Student: What surface does the antibody cover on this DUF465 domain-containing protein from Pseudomonadota?
Target: MVESDDEITQALLASSEDFKRLYQKHRGLKDHVHQANTGALPLDDISLENLKKQKLLLKDRMATMIKTYRDRKLAIRG
Starting design: VH: QVQLQQSGAELMKPGASVKISCKSTGYTFTDYWMEWIKQRPGHGLEWIGEIDPGNGNANYNEKFKGKATFTADTSSNTAYMQLSSLTFEDSAVYYCARGLGRYGGDPLAYWGQGTSVTVSS VL: DIVMTQSPSSLSASLGGRVTITCKASQDLLGLLGWYQHRPGKGPRLLIHYTSNLHPGIPSRFSGGGSGRDYSFNISNLEPEDIATYYCLQEFLRSTFGGGTKLEIK

Backbone model:
Amino acid sequence: MVESDDEITQALLASSEDFKRLYQKHRGLKDHVHQANTGALPLDDISLENLKKQKLLLKDRMATMIKTYRDRKLAIRG
Amino acid sequence: QVQLQQSGAELMKPGASVKISCKSTGYTFTDYWMEWIKQRPGHGLEWIGEIDPGNGNANYNEKFKGKATFTADTSSNTAYMQLSSLTFEDSAVYYCARGLGRYGGDPLAYWGQGTSVTVSS
Amino acid sequence: DIVMTQSPSSLSASLGGRVTITCKASQDLLGLLGWYQHRPGKGPRLLIHYTSNLHPGIPSRFSGGGSGRDYSFNISNLEPEDIATYYCLQEFLRSTFGGGTKLEIK
Repeated sequence: MVESDDEITQALLASSEDFKRLYQKHRGLKDHVHQANTGALPLDDISLENLKKQKLLLKDRMATMIKTYRDRKLAIRG
Repeated sequence: QVQLQQSGAELMKPGASVKISCKSTGYTFTDYWMEWIKQRPGHGLEWIGEIDPGNGNANYNEKFKGKATFTADTSSNTAYMQLSSLTFEDSAVYYCARGLGRYGGDPLAYWGQGTSVTVSS
Repeated sequence: DIVMTQSPSSLSASLGGRVTITCKASQDLLGLLGWYQHRPGKGPRLLIHYTSNLHPGIPSRFSGGGSGRDYSFNISNLEPEDIATYYCLQEFLRSTFGGGTKLEIK
């Protein structure tokens, strides 16, 4: 049986500096979007939509890394 | 009113070590990563790396591993960068900077005034 | 490491004019790129974050755009205080500055 996405996420956070940085950056953009929605970070609508786009692109990149990790683990024989 | 106050200029000999400080005021020191940047005349800006003052974890540009070491003192709200085995290539202005948000690698919204290091024989 | 190629390395323009500076990355940045100003005798200043978002307090005559590996930065209606060196910074992985563009105004 393959690991869950959550288990792979924890493994990548422990073993990949690149994944850890992407994870932190995604959390940071999520926080910026929240602050914009509450008014703590004043952004116009175009700037806010750009942040949401960047957040989605990061999420998609991390999903690709999780898939690559899973595929590599399934290919390992010895 | 976020402020980053750096230590004064340093004149050093090759082979020595130097330690640059960056004192933070106007925000919670342990909530934000501190970034370090090198500016050599004629060579532009280079990112050296970053430290999380809350736990001491640091990320370094590969070019500066073994050259730069980051520490943080939460009792004085001061971040430090030590440069070891100084050479003429280490002559530069060094900046500390803090990101816009709480996580590392964020846009660098706040900058110290810079610390000049001159290495000469 | 991500290589940032910034051009031109220097340029000269007239007051009231317009300039364009570009940065090309060795890989997709997912829009995680900022533009910084470094005026003589002052510390660096953030102008634009996440490709096109104007930092609070920065005049709207500064703008940025692009995607993927190709990014641009514009200054319109040039003023004397715009004499500076400008840098892109990729903030995707282990941050890398472009080589800088020294702007002079005639």

Tutor: A helical face mixing leucines with charged and polar side chains. All structures and outcomes here are computed, and none is measured. H: and L: mark the antibody's heavy and light chains, each numbered sequentially; unprefixed residues are the target's.

Student: What happens with lysine in place of H:Leu100 and asparagine in place of L:Arg94?

Tutor: The pair is computed to be unfavorable. H:Leu100 in CDR-H3 rests against His32, while L:Arg94 in CDR-L3 sits near the like-charged Arg21. Losing that packing may outweigh any relief from repulsion, but the candidate has no reliable pose to inspect.

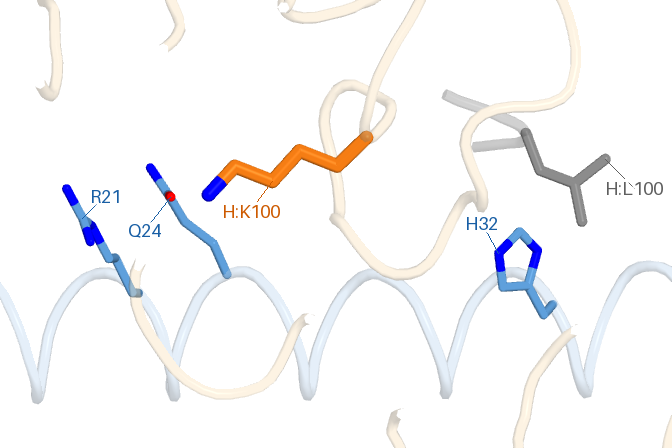
Lysine in place of H:Leu100, overlaid on the earlier pose near Arg21, Gln24 and His32, with old side chain gray, new orange and target residues blue. These views use one predicted model apiece and draw its polar contacts as dashes; the discussion ignores those that don't recur across predictions.

Student: And threonine in place of L:Gly31?

Tutor: It is computed to be neutral. This CDR-L1 glycine grazes Gln54; threonine packs against it and adds a hydrogen bond, without evident benefit. The starting sequence remains the working design.

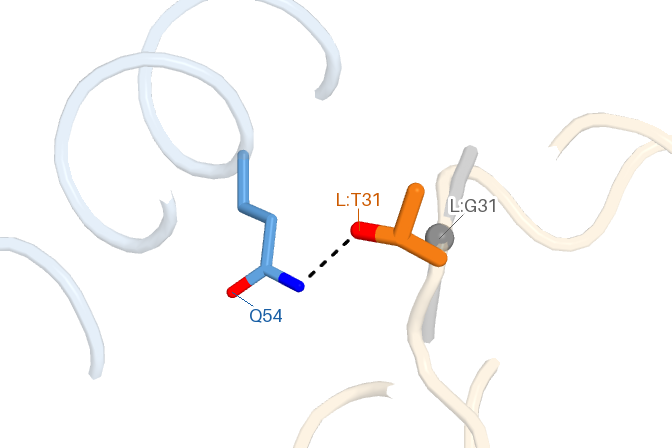
Threonine in place of L:Gly31, beside Gln54.

Student: What about proline in place of H:Asp106 and aspartate in place of L:Asn53?

Tutor: Together they are computed to be unfavorable. H:Asp106 hydrogen-bonds to His32, and L:Asn53 in CDR-L2 to Asn50 and the Ser47 backbone. Neither new side chain can donate a hydrogen bond, and proline's cannot accept one, but the pose is too uncertain to assign blame.

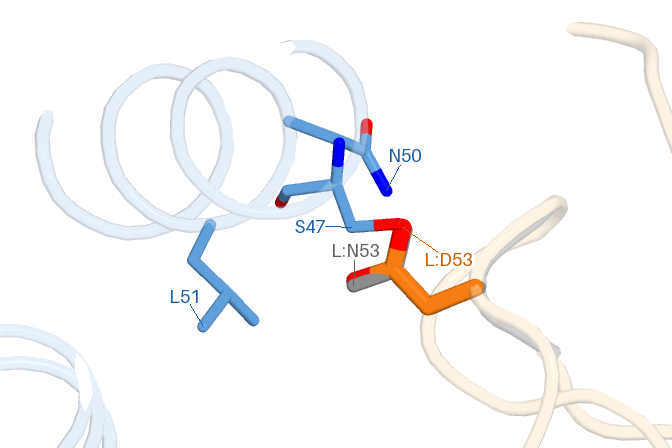
Aspartate in place of L:Asn53, overlaid on the earlier pose near Ser47, Asn50 and Leu51.

Student: Arginine in place of L:Gln27, with proline in place of L:Leu32?

Tutor: This candidate is computed to be strongly unfavorable. L:Gln27 makes no lasting contact, whereas L:Leu32 lies against Lys25 and Leu58. Proline may distort CDR-L1, though no dependable pose emerges.

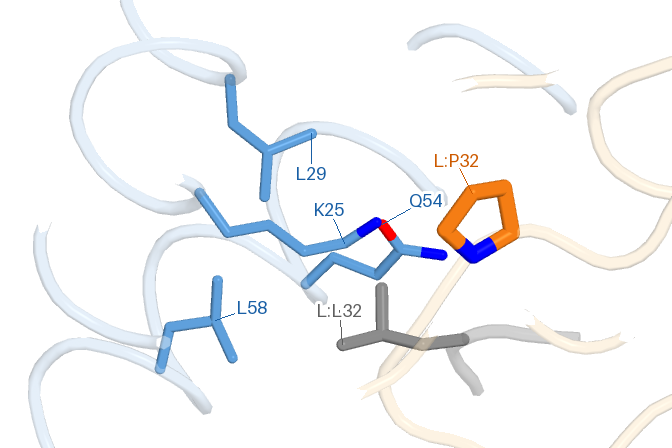
Proline in place of L:Leu32, with Lys25, Leu29, Gln54 and Leu58.

Student: What does isoleucine in place of L:Leu32 do?

Tutor: The computed effect is neutral. Similar in size and equally hydrophobic, isoleucine keeps the packing against Lys25 and Leu58.

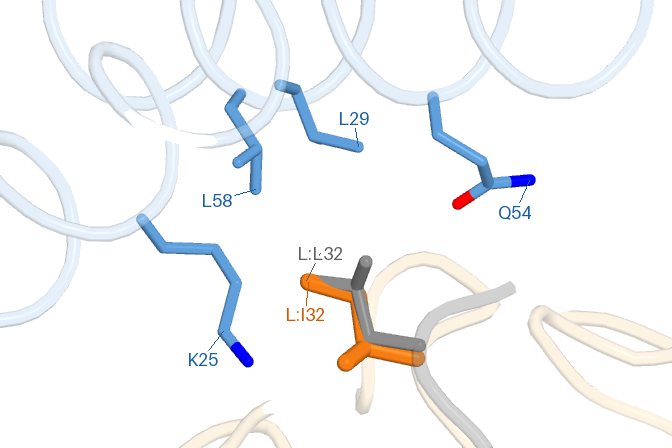
Isoleucine in place of L:Leu32, with Lys25, Leu29, Gln54 and Leu58.

Student: And glutamine in place of L:Asn53?

Tutor: That is also computed to be neutral. The longer amide gives up asparagine's hydrogen bonds and only brushes Ser47, Asn50 and Leu51, so those bonds seem dispensable.

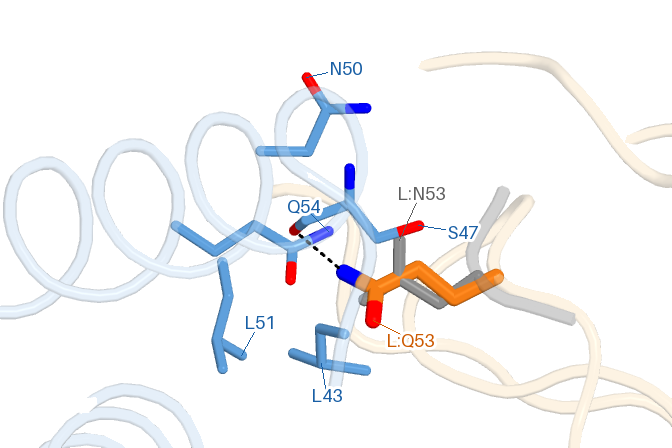
Glutamine in place of L:Asn53, near Ser47, Asn50 and Leu51.

Student: How about leucine in place of H:Glu50 and alanine in place of L:Leu93?

Tutor: The combination is computed to be highly unfavorable, with no trustworthy pose. Both original residues lightly touch Arg21, and L:Leu93 also skims Asp18. Removing a negative charge near arginine could hurt, as could losing leucine's bulk.

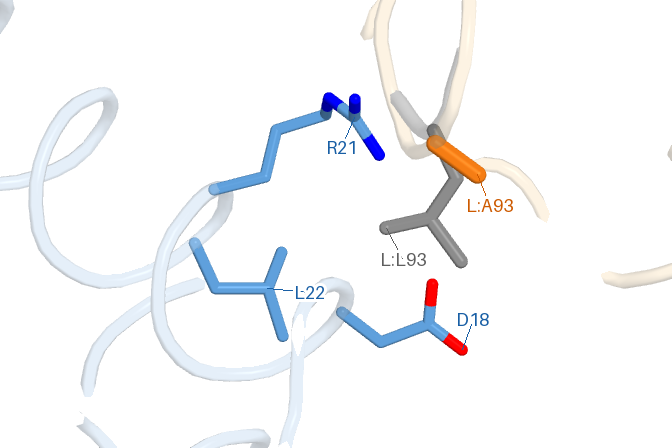
Alanine in place of L:Leu93, near Asp18, Arg21 and Leu22.

Student: Aspartate in place of H:Asn57, with leucine in place of L:Phe92?

Tutor: These mutations are computed to be strongly favorable, and both enter the working design. In CDR-H2, aspartate just reaches the positive Lys20, where asparagine had no steady contact. Leucine keeps phenylalanine's packing on Leu22, while L:Leu32 and L:Tyr50 gain contacts with Gln54. The smaller side chain may let the light chain settle better, but neither mutation is tested alone.

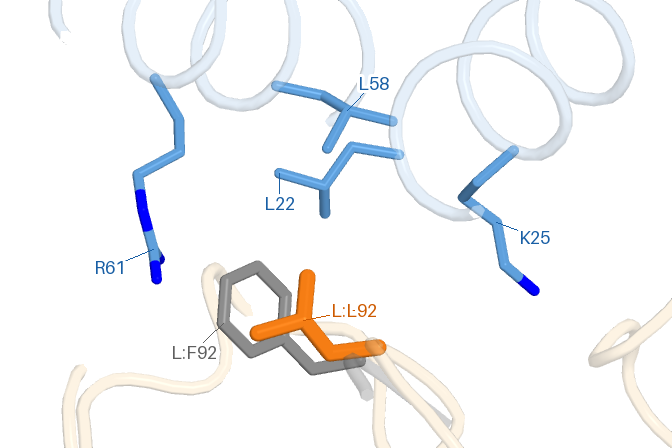
Leucine in place of L:Phe92, with Leu22, Lys25, Leu58 and Arg61.

Student: What about tyrosine in place of H:Gly105?

Tutor: It is computed to be neutral and is not kept. The backbone hydrogen bond to Lys25 survives, and tyrosine packs against and hydrogen-bonds to Arg21. L:Glu91 loses its own bond to Lys25, perhaps offsetting the gains.

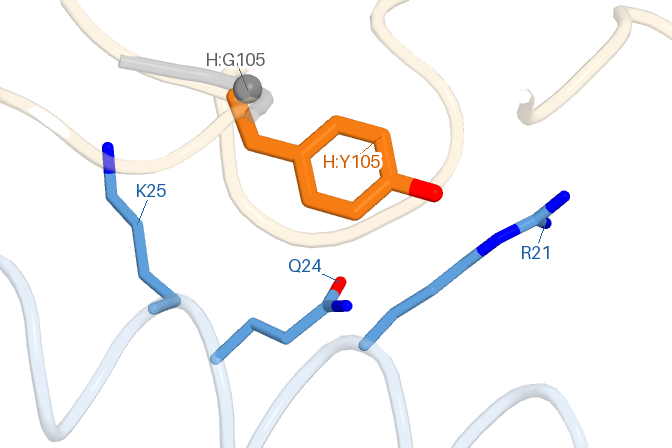
Tyrosine in place of H:Gly105, with Arg21, Gln24 and Lys25.

Student: Lysine in place of H:Arg102, and tyrosine in place of L:Asn53?

Tutor: The computed result is unfavorable. Lysine loses arginine's faint contact with Asp31. Tyrosine trades asparagine's hydrogen bonds for packing on Leu43 and Ser47, and neighboring L:Tyr50 and L:Ser52 lose their bonds to Asn50. Since glutamine is tolerated here, that wider disruption may be what matters.

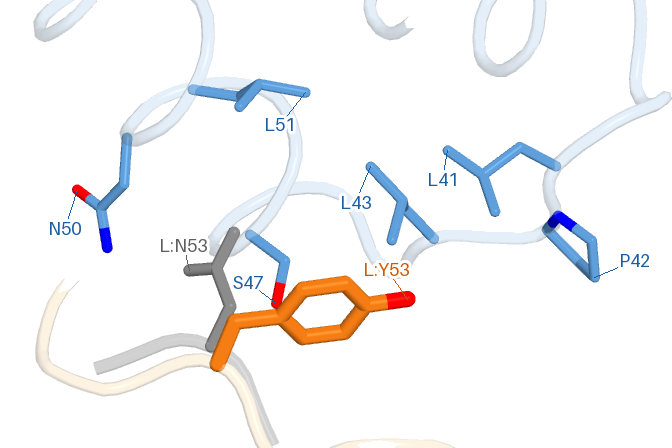
Tyrosine in place of L:Asn53, near Leu43, Ser47, Asn50 and Leu51.

Student: And isoleucine in place of H:Gly104?

Tutor: This mutation is computed to be favorable and joins the working design. Glycine hardly reaches Arg21 and Lys25; isoleucine packs against Arg21 and Gln24. It probably fills unused space along their hydrocarbon stems, which offer nonpolar surface despite their polar tips.

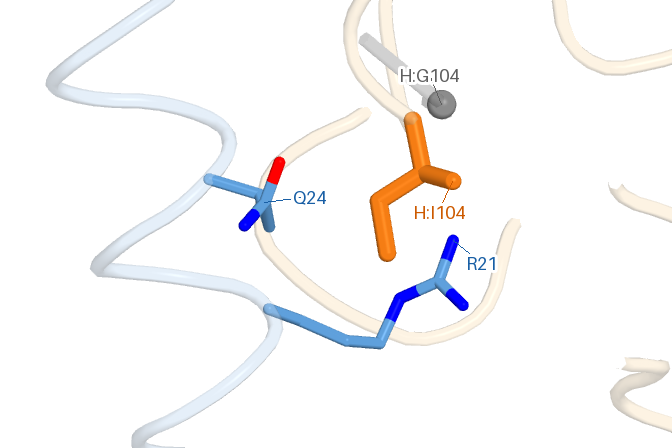
Isoleucine in place of H:Gly104, beside Arg21 and Gln24.

Student: Asparagine in place of L:Leu32, with proline in place of L:Ser95?

Tutor: Jointly they are computed to be favorable, so both carry forward. Asparagine gives up packing on Gln54 and Leu58 but stays against Lys25, adding a hydrogen bond that suits lysine's amino group. Proline packs on Arg21, which serine only grazes. Either could supply the gain.

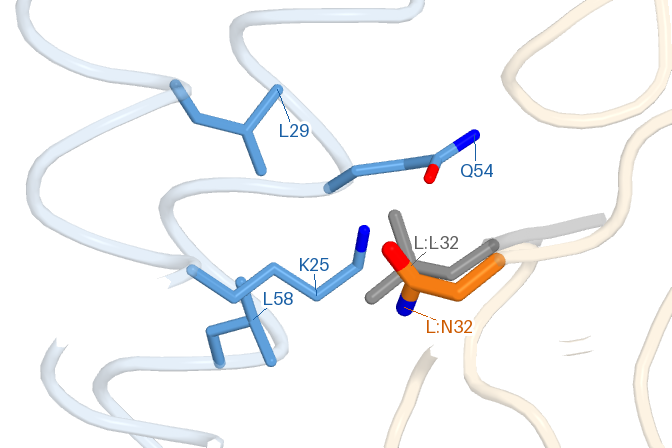
Asparagine in place of L:Leu32, with Lys25, Leu29, Gln54 and Leu58.

Student: What about asparagine in place of H:Gly105 and arginine in place of L:Ser52?

Tutor: That pairing is computed to be very unfavorable. Packing on Lys25 replaces glycine's backbone hydrogen bond, and arginine lies against Asp44 instead of bonding to Asn50. The antibody shifts, costing H:Tyr103 its contact with Gln24 and its bond to Arg27. Tyrosine fits at H:105, so size alone seems an unlikely cause.

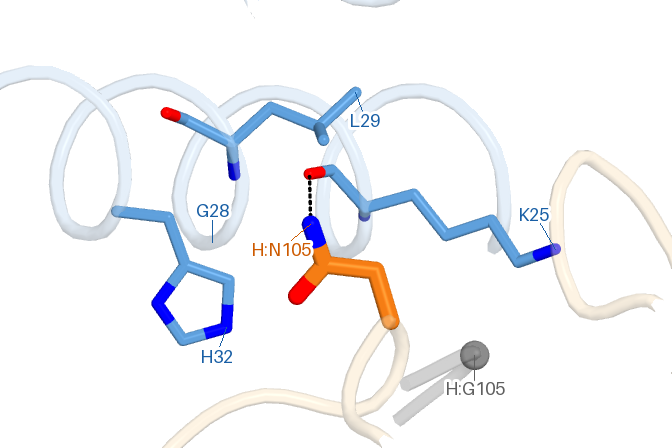
Asparagine in place of H:Gly105, with Lys25, Gly28, Leu29 and His32.

Student: Isoleucine in place of L:Asn32, plus serine in place of L:Asn53?

Tutor: They are computed to be unfavorable. Isoleucine still touches Lys25 but cannot hydrogen-bond to it, although L:Tyr50 now does. Serine bonds only to Ser47, and L:Ser52 also lets go of Asn50. Either polar loss may contribute.

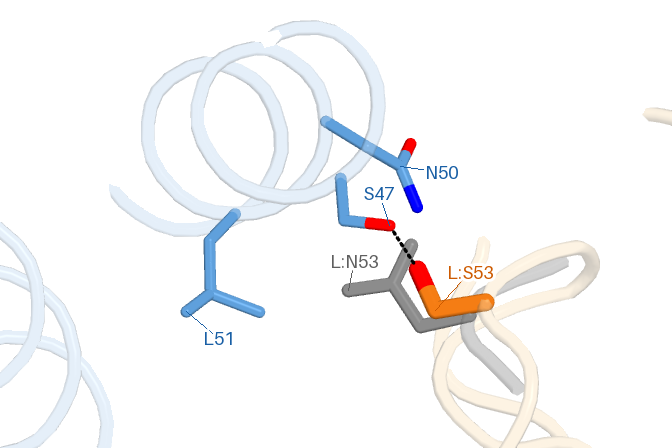
Serine in place of L:Asn53, near Ser47, Asn50 and Leu51.

Student: And methionine in place of both L:Leu92 and L:Leu93?

Tutor: The double mutation is computed to be markedly unfavorable. Both leucines pack on Leu22. In a shifted pose, the methionines lie toward Leu58 instead, and H:Gly105 loses its bond to Lys25. Branched side chains may hold this patch better than flexible, unbranched ones.

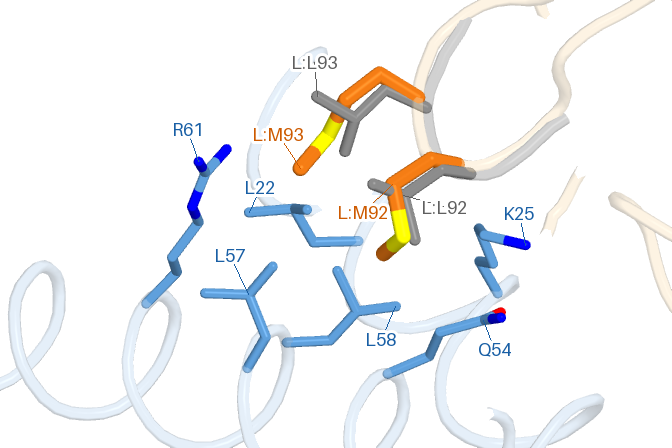
Methionine in place of L:Leu92 and L:Leu93, with the old binder overlaid on the new pose near Leu22, Leu58 and Arg61.

Student: Arginine in place of L:Leu92, with serine in place of L:Arg94?

Tutor: The computed outcome is strongly unfavorable. Arginine abandons Leu22 and merely brushes Lys25, Gln54 and Leu57; serine, like the residue it replaces, scarcely meets Arg21. The pose moves and H:Tyr103 loses its bond to Arg27. A positive charge plausibly fits poorly between leucines and lysine.

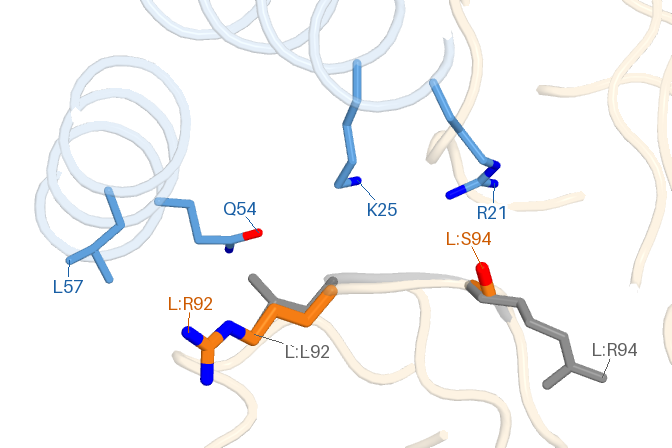
Arginine in place of L:Leu92 and serine in place of L:Arg94, with the old binder overlaid on the new pose near Arg21, Lys25, Gln54 and Leu57.

Student: What about tyrosine in place of L:Arg94 and arginine in place of L:Pro95?

Tutor: This is computed to be highly unfavorable. Tyrosine turns a glancing contact with Arg21 into packing and hydrogen-bonds to Asp18, but arginine puts a like charge beside Arg21, where proline packed. Repulsion may drive the accompanying shift, which pulls H:Tyr103 off Gln24 and Arg27.

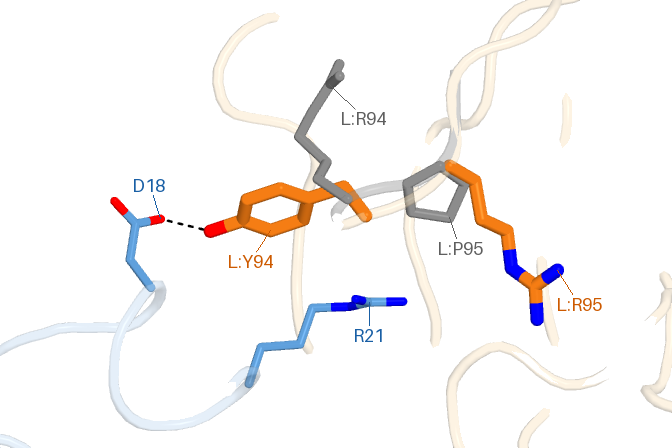
Tyrosine in place of L:Arg94 and arginine in place of L:Pro95, with the old binder overlaid on the new pose near Asp18 and Arg21.

Student: Which design comes out best?

Tutor: The working design carrying H:Asp57, H:Ile104, L:Asn32, L:Leu92 and L:Pro95. It is computed to be far more favorable than the start, with a confidently predicted interface.
Final design: VH: QVQLQQSGAELMKPGASVKISCKSTGYTFTDYWMEWIKQRPGHGLEWIGEIDPGNGDANYNEKFKGKATFTADTSSNTAYMQLSSLTFEDSAVYYCARGLGRYIGDPLAYWGQGTSVTVSS VL: DIVMTQSPSSLSASLGGRVTITCKASQDLLGNLGWYQHRPGKGPRLLIHYTSNLHPGIPSRFSGGGSGRDYSFNISNLEPEDIATYYCLQELLRPTFGGGTKLEIK

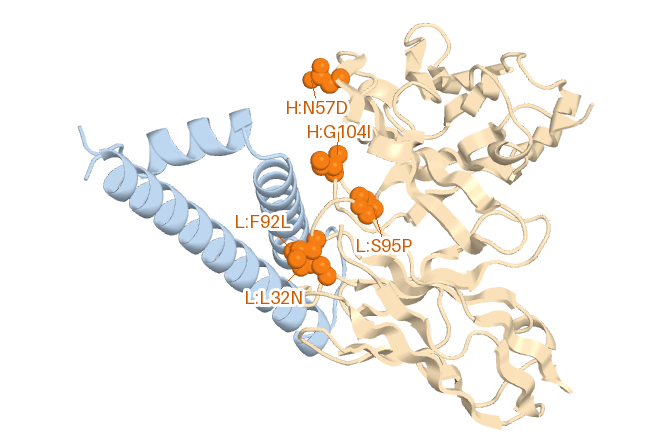
The final complex, with the target pale blue, the binder pale orange and side chains that differ from the start as orange spheres.

Student: So what does this target want from a binder?

Tutor: The predictions favor nonpolar packing around Arg21 from H:Ile104 and L:Pro95, with H:Glu50 supplying a salt bridge. They favor leucines at L:92 and L:93 against Leu22, and hydrogen-bond partners for Lys25 in L:Asn32 and the H:Gly105 backbone. Only H:Ile104 shows a gain on its own.

Around these, the aromatic H:Tyr103 covers Gln24, Arg27 and Gly28, and H:Asp106 bonds to His32. L:Leu30 and L:Tyr50 cover the target's other leucines, while small polar residues at L:52 and L:53 meet Asn50.

The predictions argue against arginine at L:52, L:92 or L:95, proline at L:32 or H:106, and stripping the charge from H:Glu50, though each comes from a paired change. Extra contacts alone are not enough: candidates that shift the antibody and loosen H:Tyr103 are computed to be strongly unfavorable, even when H:Asp57 gains a salt bridge to Lys20.